Engineer: The target is a bacterial DUF6036 domain-containing protein: MNRDFSELLRAFNDHKVDYLVVGAHALAAHGHVRATKDLDVWIRPEIENARRTLQALESYGAPLHDLTEKDLAVPGTVFQIGIPPLRIVILTRIDGVEFAVAWQDRLHTNFGNESAWVISLKHLIANKKASGRPQDLVDVQTIEDGLS

The starting antibody Fv is: VH: EVQLQESGPSLVKPSQTLSLTCSVTGDSITDQPWSWIRKFPGNKLEYMGYIGYDGSTKYHPSLKSRISITRDTSKNQHYLQLSSVTTEDTATYYCANTPNGYWGEGTLVTVSA VL: DIVLTQSPATLSVTPGDSVSLSCRASQSVYIFLHWYQQKSHESPRLLIKYAKMLESGIPSRFSGSGSGTDFTLSINSVETEDFGMYFCQQSEDTLNTFGGGTKLEIK

Folding the sequences together gives this model.
């Protein structure tokens, strides 16, 4: 796990942000490792969680520019920190599943020296099928074939 | 390394309440859901219910009136209580986190007059 | 409630035989079907999760197949240590259910 990614996750944990790791790092947490350049983090789109997220991002040292609590409180916002290959993407929505539903089935796992909340495999599959990009469909096939 | 250990009485009389403790080491019980599962004589497994990391519970409908799963986060323990037991509740009781394949050693509880 | 039916109830084999154990679900569980081994006086041991994914430390002679309602656990060249009970478990519903088990015993 990249040190910048685990420091971001520590900041979110310390500020009690409701979040789920999604994307390729979530896939890796479920035993299906592939190369990726991004850490994708989905947050609960709610005003109190938005406040905690901004505080965590400030503690991490992220440049916030125009980002507001209101932006993070509504579904559909995408906020990026850094550049490839060490980019962090903060999301308030993903396709195919609502945050409150995914939150009920969240998993606790280790990402390097830090613990994190991760989307369940069931909801990760739902997200990838709904998004439907070529890599997402390959990821679903990898899961269905039981490949490590 | 996560380890689970069941403890409690091995003999309980009919109509009493069965009380078991699951002690967890190597992880905080607030970071995982924890389940109770029992194996009857004859090797049938029954999923009894679970407690989530937020303290919410869900129970098998056939046990709903008699079962309680609780926890003490300061002791890193969760507990099973099953009231009004009969000889049909004789089983080996396991605490578990099934998604990760973590199971305790199990404890045989015999319900007998 | 999702009922899992395992067959056969008992399978008698000689070490070196290859065998298949069946688990059928009353409704689709997609890939959320898992296989356990339980030997006498031991806790269940997870062998395969999500129908086909072999757990770390489990010998490669074990494999899983199927999706939806019909699932199979295969053991290529049974070893003496493999005798015991085998259970399937579904996690499509948060109140999981188990199959009735297949006993693998020496002929």
């Amino acid at each position: 796990m990249n040190r910048d990614f685990s420091e971001l996750l520590r900041a979110f944990n310390d500020h009690k942000v409701d979040y789920l790791v999604v994307g390729a790092h979530a896939l890796a947490a479920h035993g299906h490792v592939r190369a990726t350049k991004d850490l994708d983090v989905w947050i609960r789109p709610e005003i109190e969680n938005a406040r905690r997220t901004l505080q965590a991002l400030e503690s991490y040292g992220a440049p916030l520019h125009d980002l507001t609590e209101k932006d993070l409180a509504v579904p559909g916002t995408v906020f990026q920190i850094g550049i490839p290959p060490l980019r962090i993407v903060i999301l308030t929505r993903i396709d195919g599943v609502e945050f409150a539903v995914a939150w009920q089935d969240r998993l606790h796992t280790n990402f390097g020296n830090e613990s994190a909340w991760v989307i369940s495999l069931k909801h990760l599959i739902a997200n990838k099928k709904a998004s439907g990009r070529p890599q997402d469909l390959v990821d679903v096939q990898t899961i269905e074939d039981g490949l490590s | 390394e996560v380890q689970l250990q069941e403890s409690g009485p091995s003999l309980v009389k009919p109509s009493q309440t069965l009380s078991l403790t699951c002690s967890v080491t190597g992880d905080s019980i607030t970071d995982q859901p924890w389940s109770w599962i029992r194996k009857f004589p004859g090797n049938k497994l029954e999923y009894m219910g679970y407690i989530g990391y937020d303290g919410s519970t869900k129970y098998h409908p056939s046990l709903k009136s008699r079962i309680s799963i609780t926890r003490d986060t300061s002791k890193n323990q969760h507990y099973l209580q099953l009231s009004s037991v009969t000889t049909e509740d004789t089983a080996t009781y396991y605490c578990a986190n099934t998604p990760n394949g973590y199971w305790g050693e199990g404890t045989l509880v015999t319900v007998s007059a | 409630d999702i009922v899992l039916t395992q067959s056969p109830a008992t399978l008698s084999v000689t070490p070196g035989d290859s065998v298949s154990l069946s688990c059928r679900a009353s409704q689709s569980v997609y890939i959320f079907l898992h296989w356990y081994q339980q030997k006498s006086h031991e806790s269940p041991r997870l062998l395969i999760k999500y129908a086909k994914m072999l757990e770390s430390g489990i010998p490669s002679r074990f494999s899983g197949s199927g999706s939806g309602t019909d699932f199979t656990l295969s053991i290529n060249s049974v070893e003496t240590e493999d005798f015991g009970m085998y259970f399937c478990q579904q996690s499509e519903d948060t109140l999981n259910t188990f199959g009735g088990g297949t006993k693998l015993e020496i002929k």

Analyst: All structures and binding effects here are computed, not measured, and may be mistaken.

Engineer: Numbering each chain sequentially, the first mutant swaps light-chain Y to H at position 30 and K to R at position 52. Y30 lies against target I125 and hydrogen-bonds to K129 and E144, while K52 contacts target D145 and the E144 backbone. What happens?

Analyst: It is predicted to bind far worse, with no reliable pose. Histidine may not reach tyrosine's partners, but either swap could be responsible.

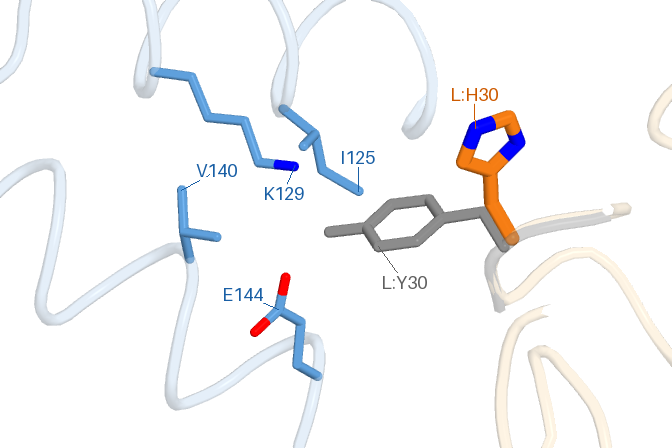
Light-chain Y to H at position 30, overlaid on the earlier pose, with the old side chain gray, the new orange, and target I125, K129 and E144 blue. Each close-up shows one of several predicted models, with close polar atoms joined by dashes; the description keeps to bonds found in a majority of the models.

Engineer: What about heavy-chain Y to R at position 53 with light-chain Y to P at position 30? Y53 contacts target R106 and W117 and hydrogen-bonds to nearby backbone; Y30 meets target I125, K129 and E144.

Analyst: The pair is expected to reduce affinity sharply. The pose is uncertain, though arginine might repel target R106 and proline might distort its loop.

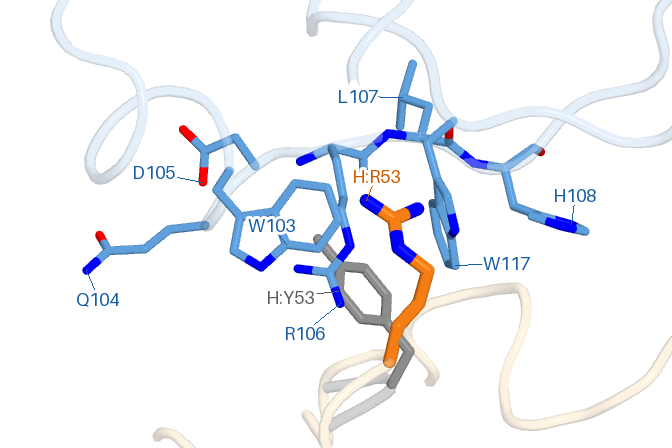
Heavy-chain Y to R at position 53, overlaid on the earlier pose near target R106 and W117.

Engineer: And light-chain T to K at position 94, where threonine has no steady partner?

Analyst: This is predicted to improve binding and becomes the running best. Lysine forms a salt bridge with target D105, so the gain probably comes from pairing opposite charges.

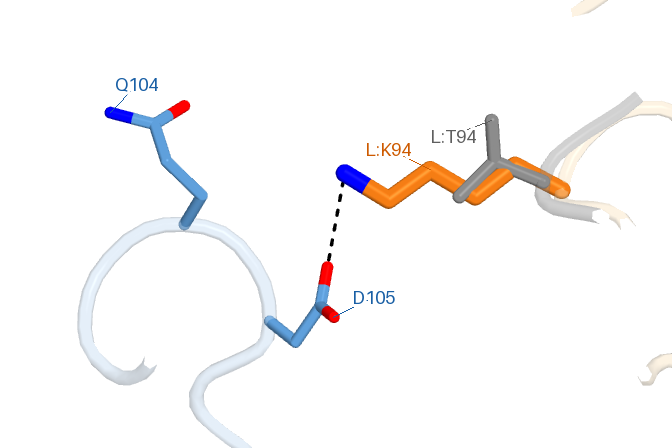
Light-chain T to K at position 94, near target Q104 and D105.

Engineer: Next is heavy-chain Y to W at position 53. In the running best, this CDR-H2 tyrosine rests on target R106 and hydrogen-bonds to its backbone.

Analyst: The swap is predicted to impair binding. Tryptophan touches target W103, Q104 and R106 but loses the hydrogen bond, and its bulk may fit poorly.

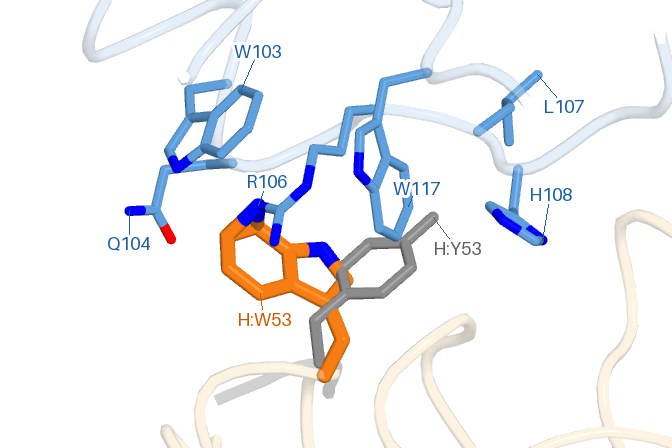
Heavy-chain Y to W at position 53, near target W103, Q104 and R106.

Engineer: How about heavy-chain D to N at position 31 and N to Y at position 100? D31 sits against target H108, and N100 grazes target L107.

Analyst: Together they are predicted to be beneficial, and both carry forward. N31 still meets target H108 and Y100 has no steady contact here, so the contacts don't explain the gain.

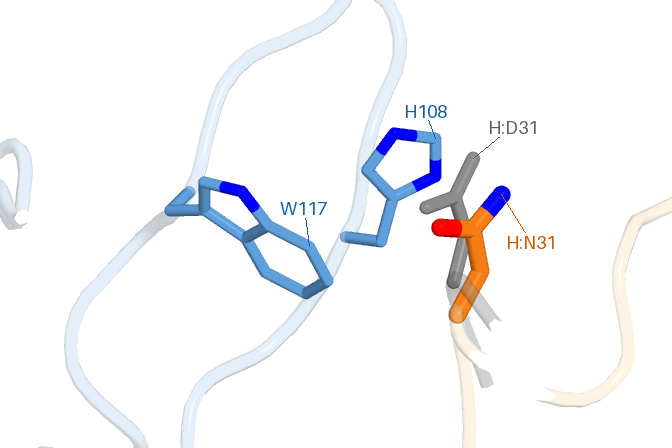
Heavy-chain D to N at position 31, near target H108 and W117.

Engineer: Now take heavy-chain Y to L at position 53 with light-chain Y to H at position 50. The former tyrosine contacts target Q104, R106 and W117, the latter target L121.

Analyst: This mutant is predicted to bind better and becomes the running best. Leucine keeps target R106 and W117 without the backbone hydrogen bond, and histidine keeps L121. Smaller side chains may fit more comfortably, though neither swap can be credited alone.

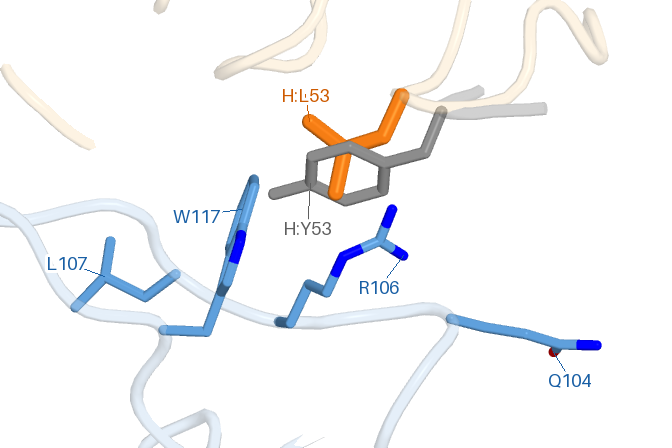
Heavy-chain Y to L at position 53, near target R106 and W117.

Engineer: What of heavy-chain D to H at position 27 with light-chain F to Y at position 32? D27 just brushes target H108, while F32 lies against target K122.

Analyst: They are predicted to be severely damaging, leaving no dependable pose. The added hydroxyl could crowd target K122, but the heavy-chain swap may also matter.

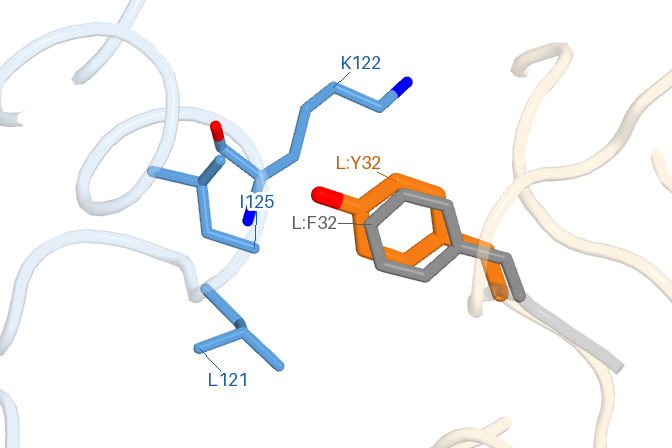
Light-chain F to Y at position 32, near target L121, K122 and I125.

Engineer: And light-chain F to Q at position 32 alone, replacing that ring against target K122?

Analyst: It is predicted to bind far worse, and its placement is unclear. Polar glutamine probably cannot replace a ring lying along lysine's hydrocarbon stem.

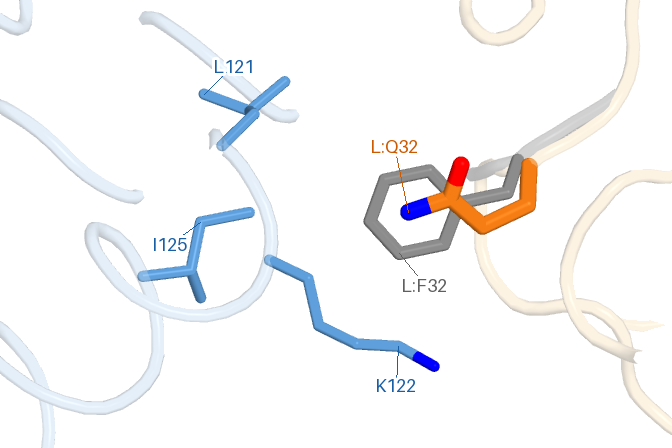
Light-chain F to Q at position 32, overlaid on the earlier pose near target K122.

Engineer: What about light-chain Y to S at position 30? The tyrosine covers target I125 and E144, hydrogen-bonding to the latter.

Analyst: That is expected to reduce affinity. Serine makes no lasting contact, probably because it keeps a hydroxyl but lacks the ring's reach and surface.

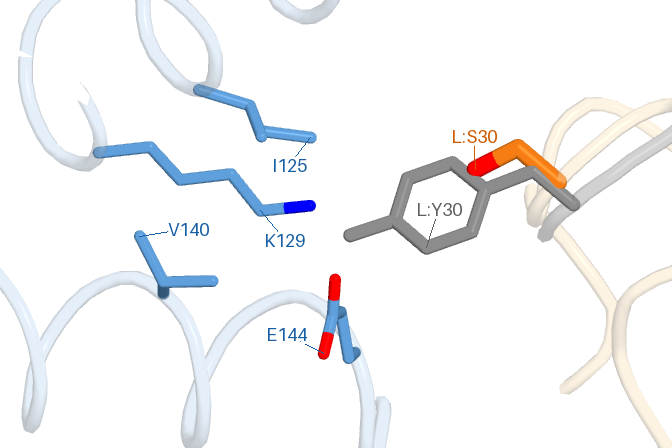
Light-chain Y to S at position 30, near target I125 and E144.

Engineer: Consider heavy-chain Y to N at position 100 with light-chain F to L at position 32. In the running best, these rings touch target L107 and K122, respectively.

Analyst: The combination is predicted to be deleterious. Neither replacement holds a contact, and light-chain E92 loses its backbone hydrogen bond to target K122. The phenylalanine may help position that lysine.

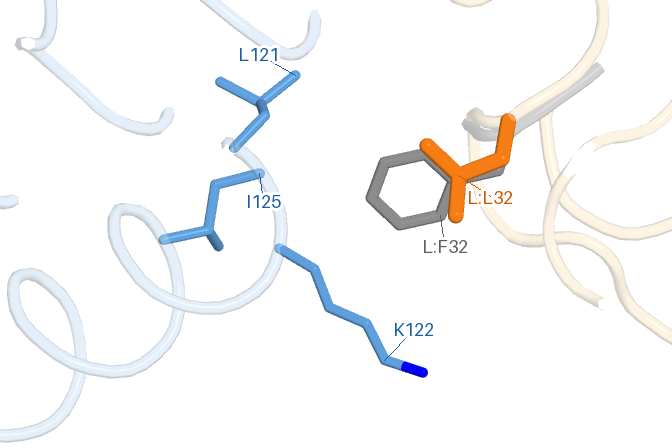
Light-chain F to L at position 32, near target L121 and K122.

Engineer: How do heavy-chain L to F at position 53 and light-chain E to L at position 92 fare? L53 meets target R106 and W117; E92 has a salt bridge and a backbone hydrogen bond with target K122.

Analyst: They are predicted to impair binding greatly, and no trustworthy pose emerges. Leucine cannot form the salt bridge, a plausible cause, although phenylalanine may contribute.

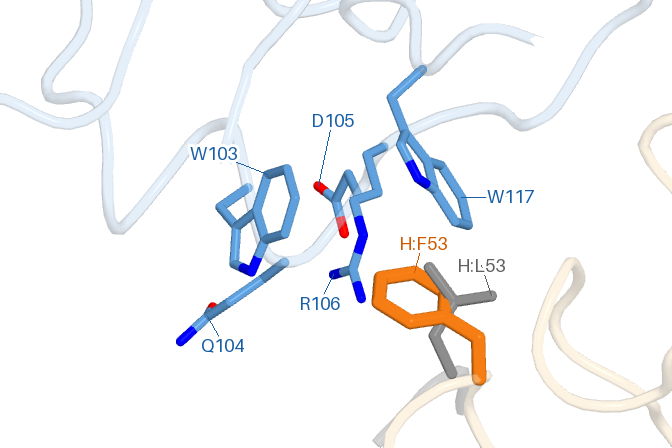
Heavy-chain L to F at position 53, overlaid on the earlier pose near target R106 and W117.

Engineer: And light-chain I to Y at position 31, where isoleucine leans on target E144?

Analyst: This is expected to reduce affinity drastically. The binding geometry is unresolved, but tyrosine may be too large beside that helix.

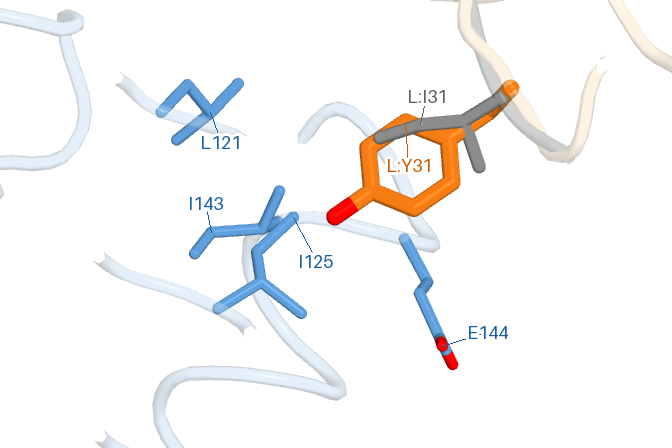
Light-chain I to Y at position 31, overlaid on the earlier pose near target I143 and E144.

Engineer: What about heavy-chain Y to F at position 100, the CDR-H3 ring on target L107?

Analyst: It is predicted to be neutral, so tyrosine stays. Phenylalanine has no steady partner, suggesting that the L107 contact adds little.

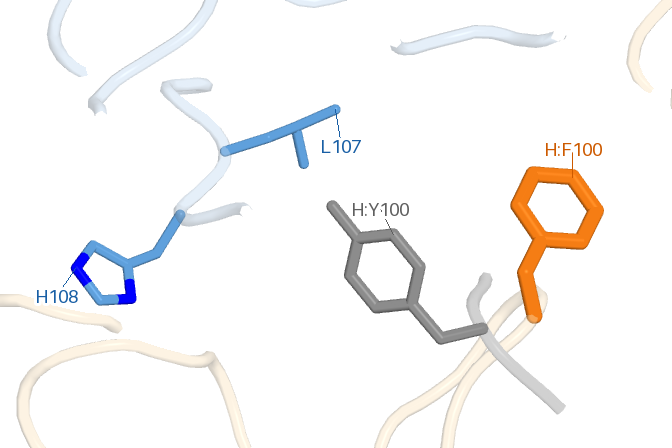
Heavy-chain Y to F at position 100, near target L107 and H108.

Engineer: Then heavy-chain N to L at position 31? The asparagine touches target H108 and hydrogen-bonds to it.

Analyst: The swap is predicted to be tolerated, without a gain, so asparagine remains. Leucine contacts target H108 and W117, perhaps offsetting the lost hydrogen bond with nonpolar surface.

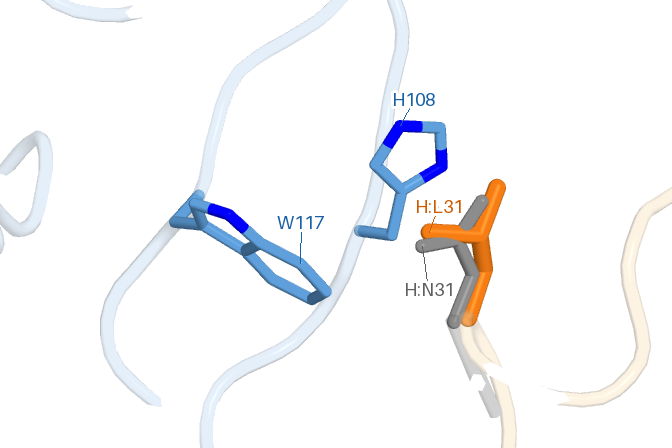
Heavy-chain N to L at position 31, near target H108 and W117.

Engineer: How about heavy-chain Y to M at position 100, again replacing the ring on target L107?

Analyst: Predicted binding is about the same, and the running best stands. Methionine finds no stable contact, while target W117 trades heavy-chain L53 for N31, possibly an even exchange.

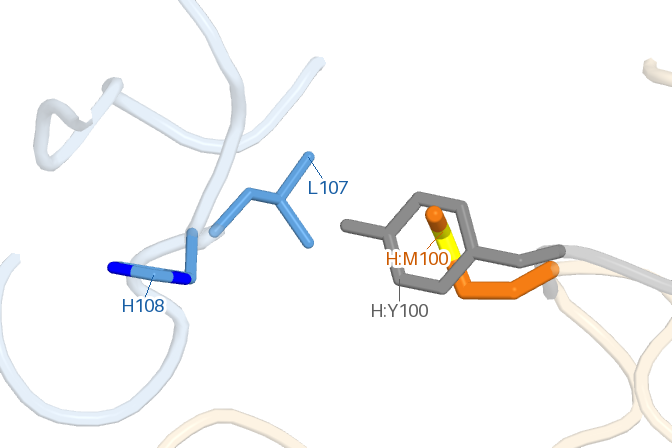
Heavy-chain Y to M at position 100, near target L107 and H108.

Engineer: What happens with light-chain F to L at position 32 and K to E at position 52? The old residues touch target K122 and D145, respectively.

Analyst: The mutant is predicted to bind far worse, without a credible pose. The earlier mutant carrying this leucine suffers less, so repulsion between glutamate and target E144 and D145 may add to the harm.

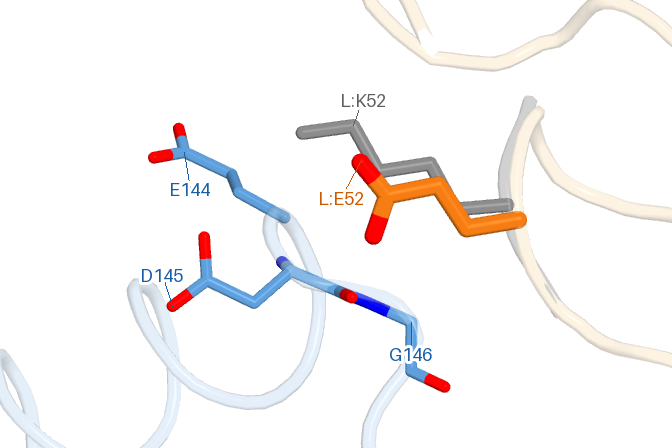
Light-chain K to E at position 52, overlaid on the earlier pose near target E144 and D145.

Engineer: And heavy-chain Y to N at position 100 alone, where tyrosine meets target L107?

Analyst: It is predicted to be neutral and is not kept. Asparagine makes no steady contact. This suggests that light-chain F to L at position 32 explains the loss when the two are paired.

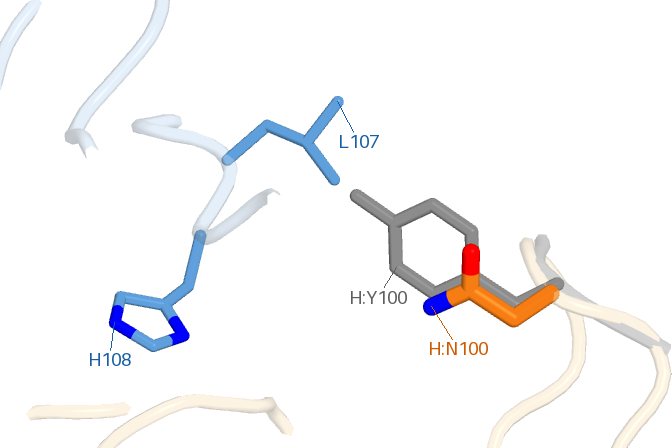
Heavy-chain Y to N at position 100, near target L107 and H108.

Engineer: Which design is best overall?

Analyst: It carries heavy-chain N31, L53 and Y100 with light-chain H50 and K94. It has a confidently modelled interface and is predicted to bind far better than the start: VH: EVQLQESGPSLVKPSQTLSLTCSVTGDSITNQPWSWIRKFPGNKLEYMGYIGLDGSTKYHPSLKSRISITRDTSKNQHYLQLSSVTTEDTATYYCANTPYGYWGEGTLVTVSA VL: DIVLTQSPATLSVTPGDSVSLSCRASQSVYIFLHWYQQKSHESPRLLIKHAKMLESGIPSRFSGSGSGTDFTLSINSVETEDFGMYFCQQSEDKLNTFGGGTKLEIK

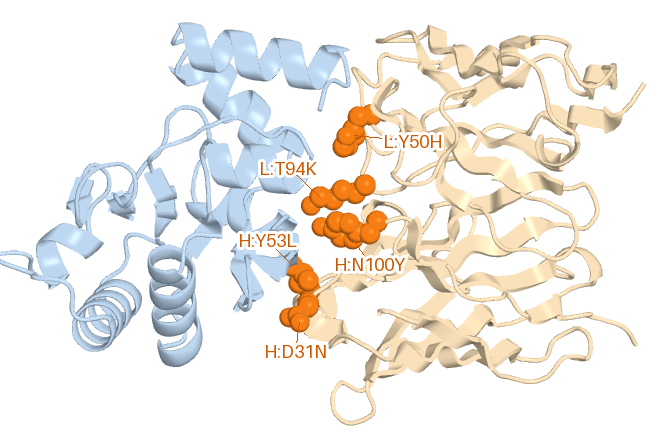
The final complex, with the target pale blue, the binder pale orange and the changed side chains as orange spheres.

Engineer: What does this target want from a binder?

Analyst: The predictions favor a closely fitted light chain: Y30 reaching target I125 and E144, compact I31 beside target E144, and F32 against target K122. They also favor complementary charges, with light-chain K94 at target D105 and, less certainly, light-chain E92 at target K122 and light-chain K52 near target D145.

Heavy-chain L53 against target R106 and W117 is favored jointly with light-chain H50 on target L121. Heavy-chain position 31 accepts asparagine or leucine, and position 100 takes varied side chains.

The predictions argue against tryptophan at heavy-chain position 53 and, in the light chain, against shrinking Y30, enlarging I31, replacing F32 or, probably, placing an acid at position 52.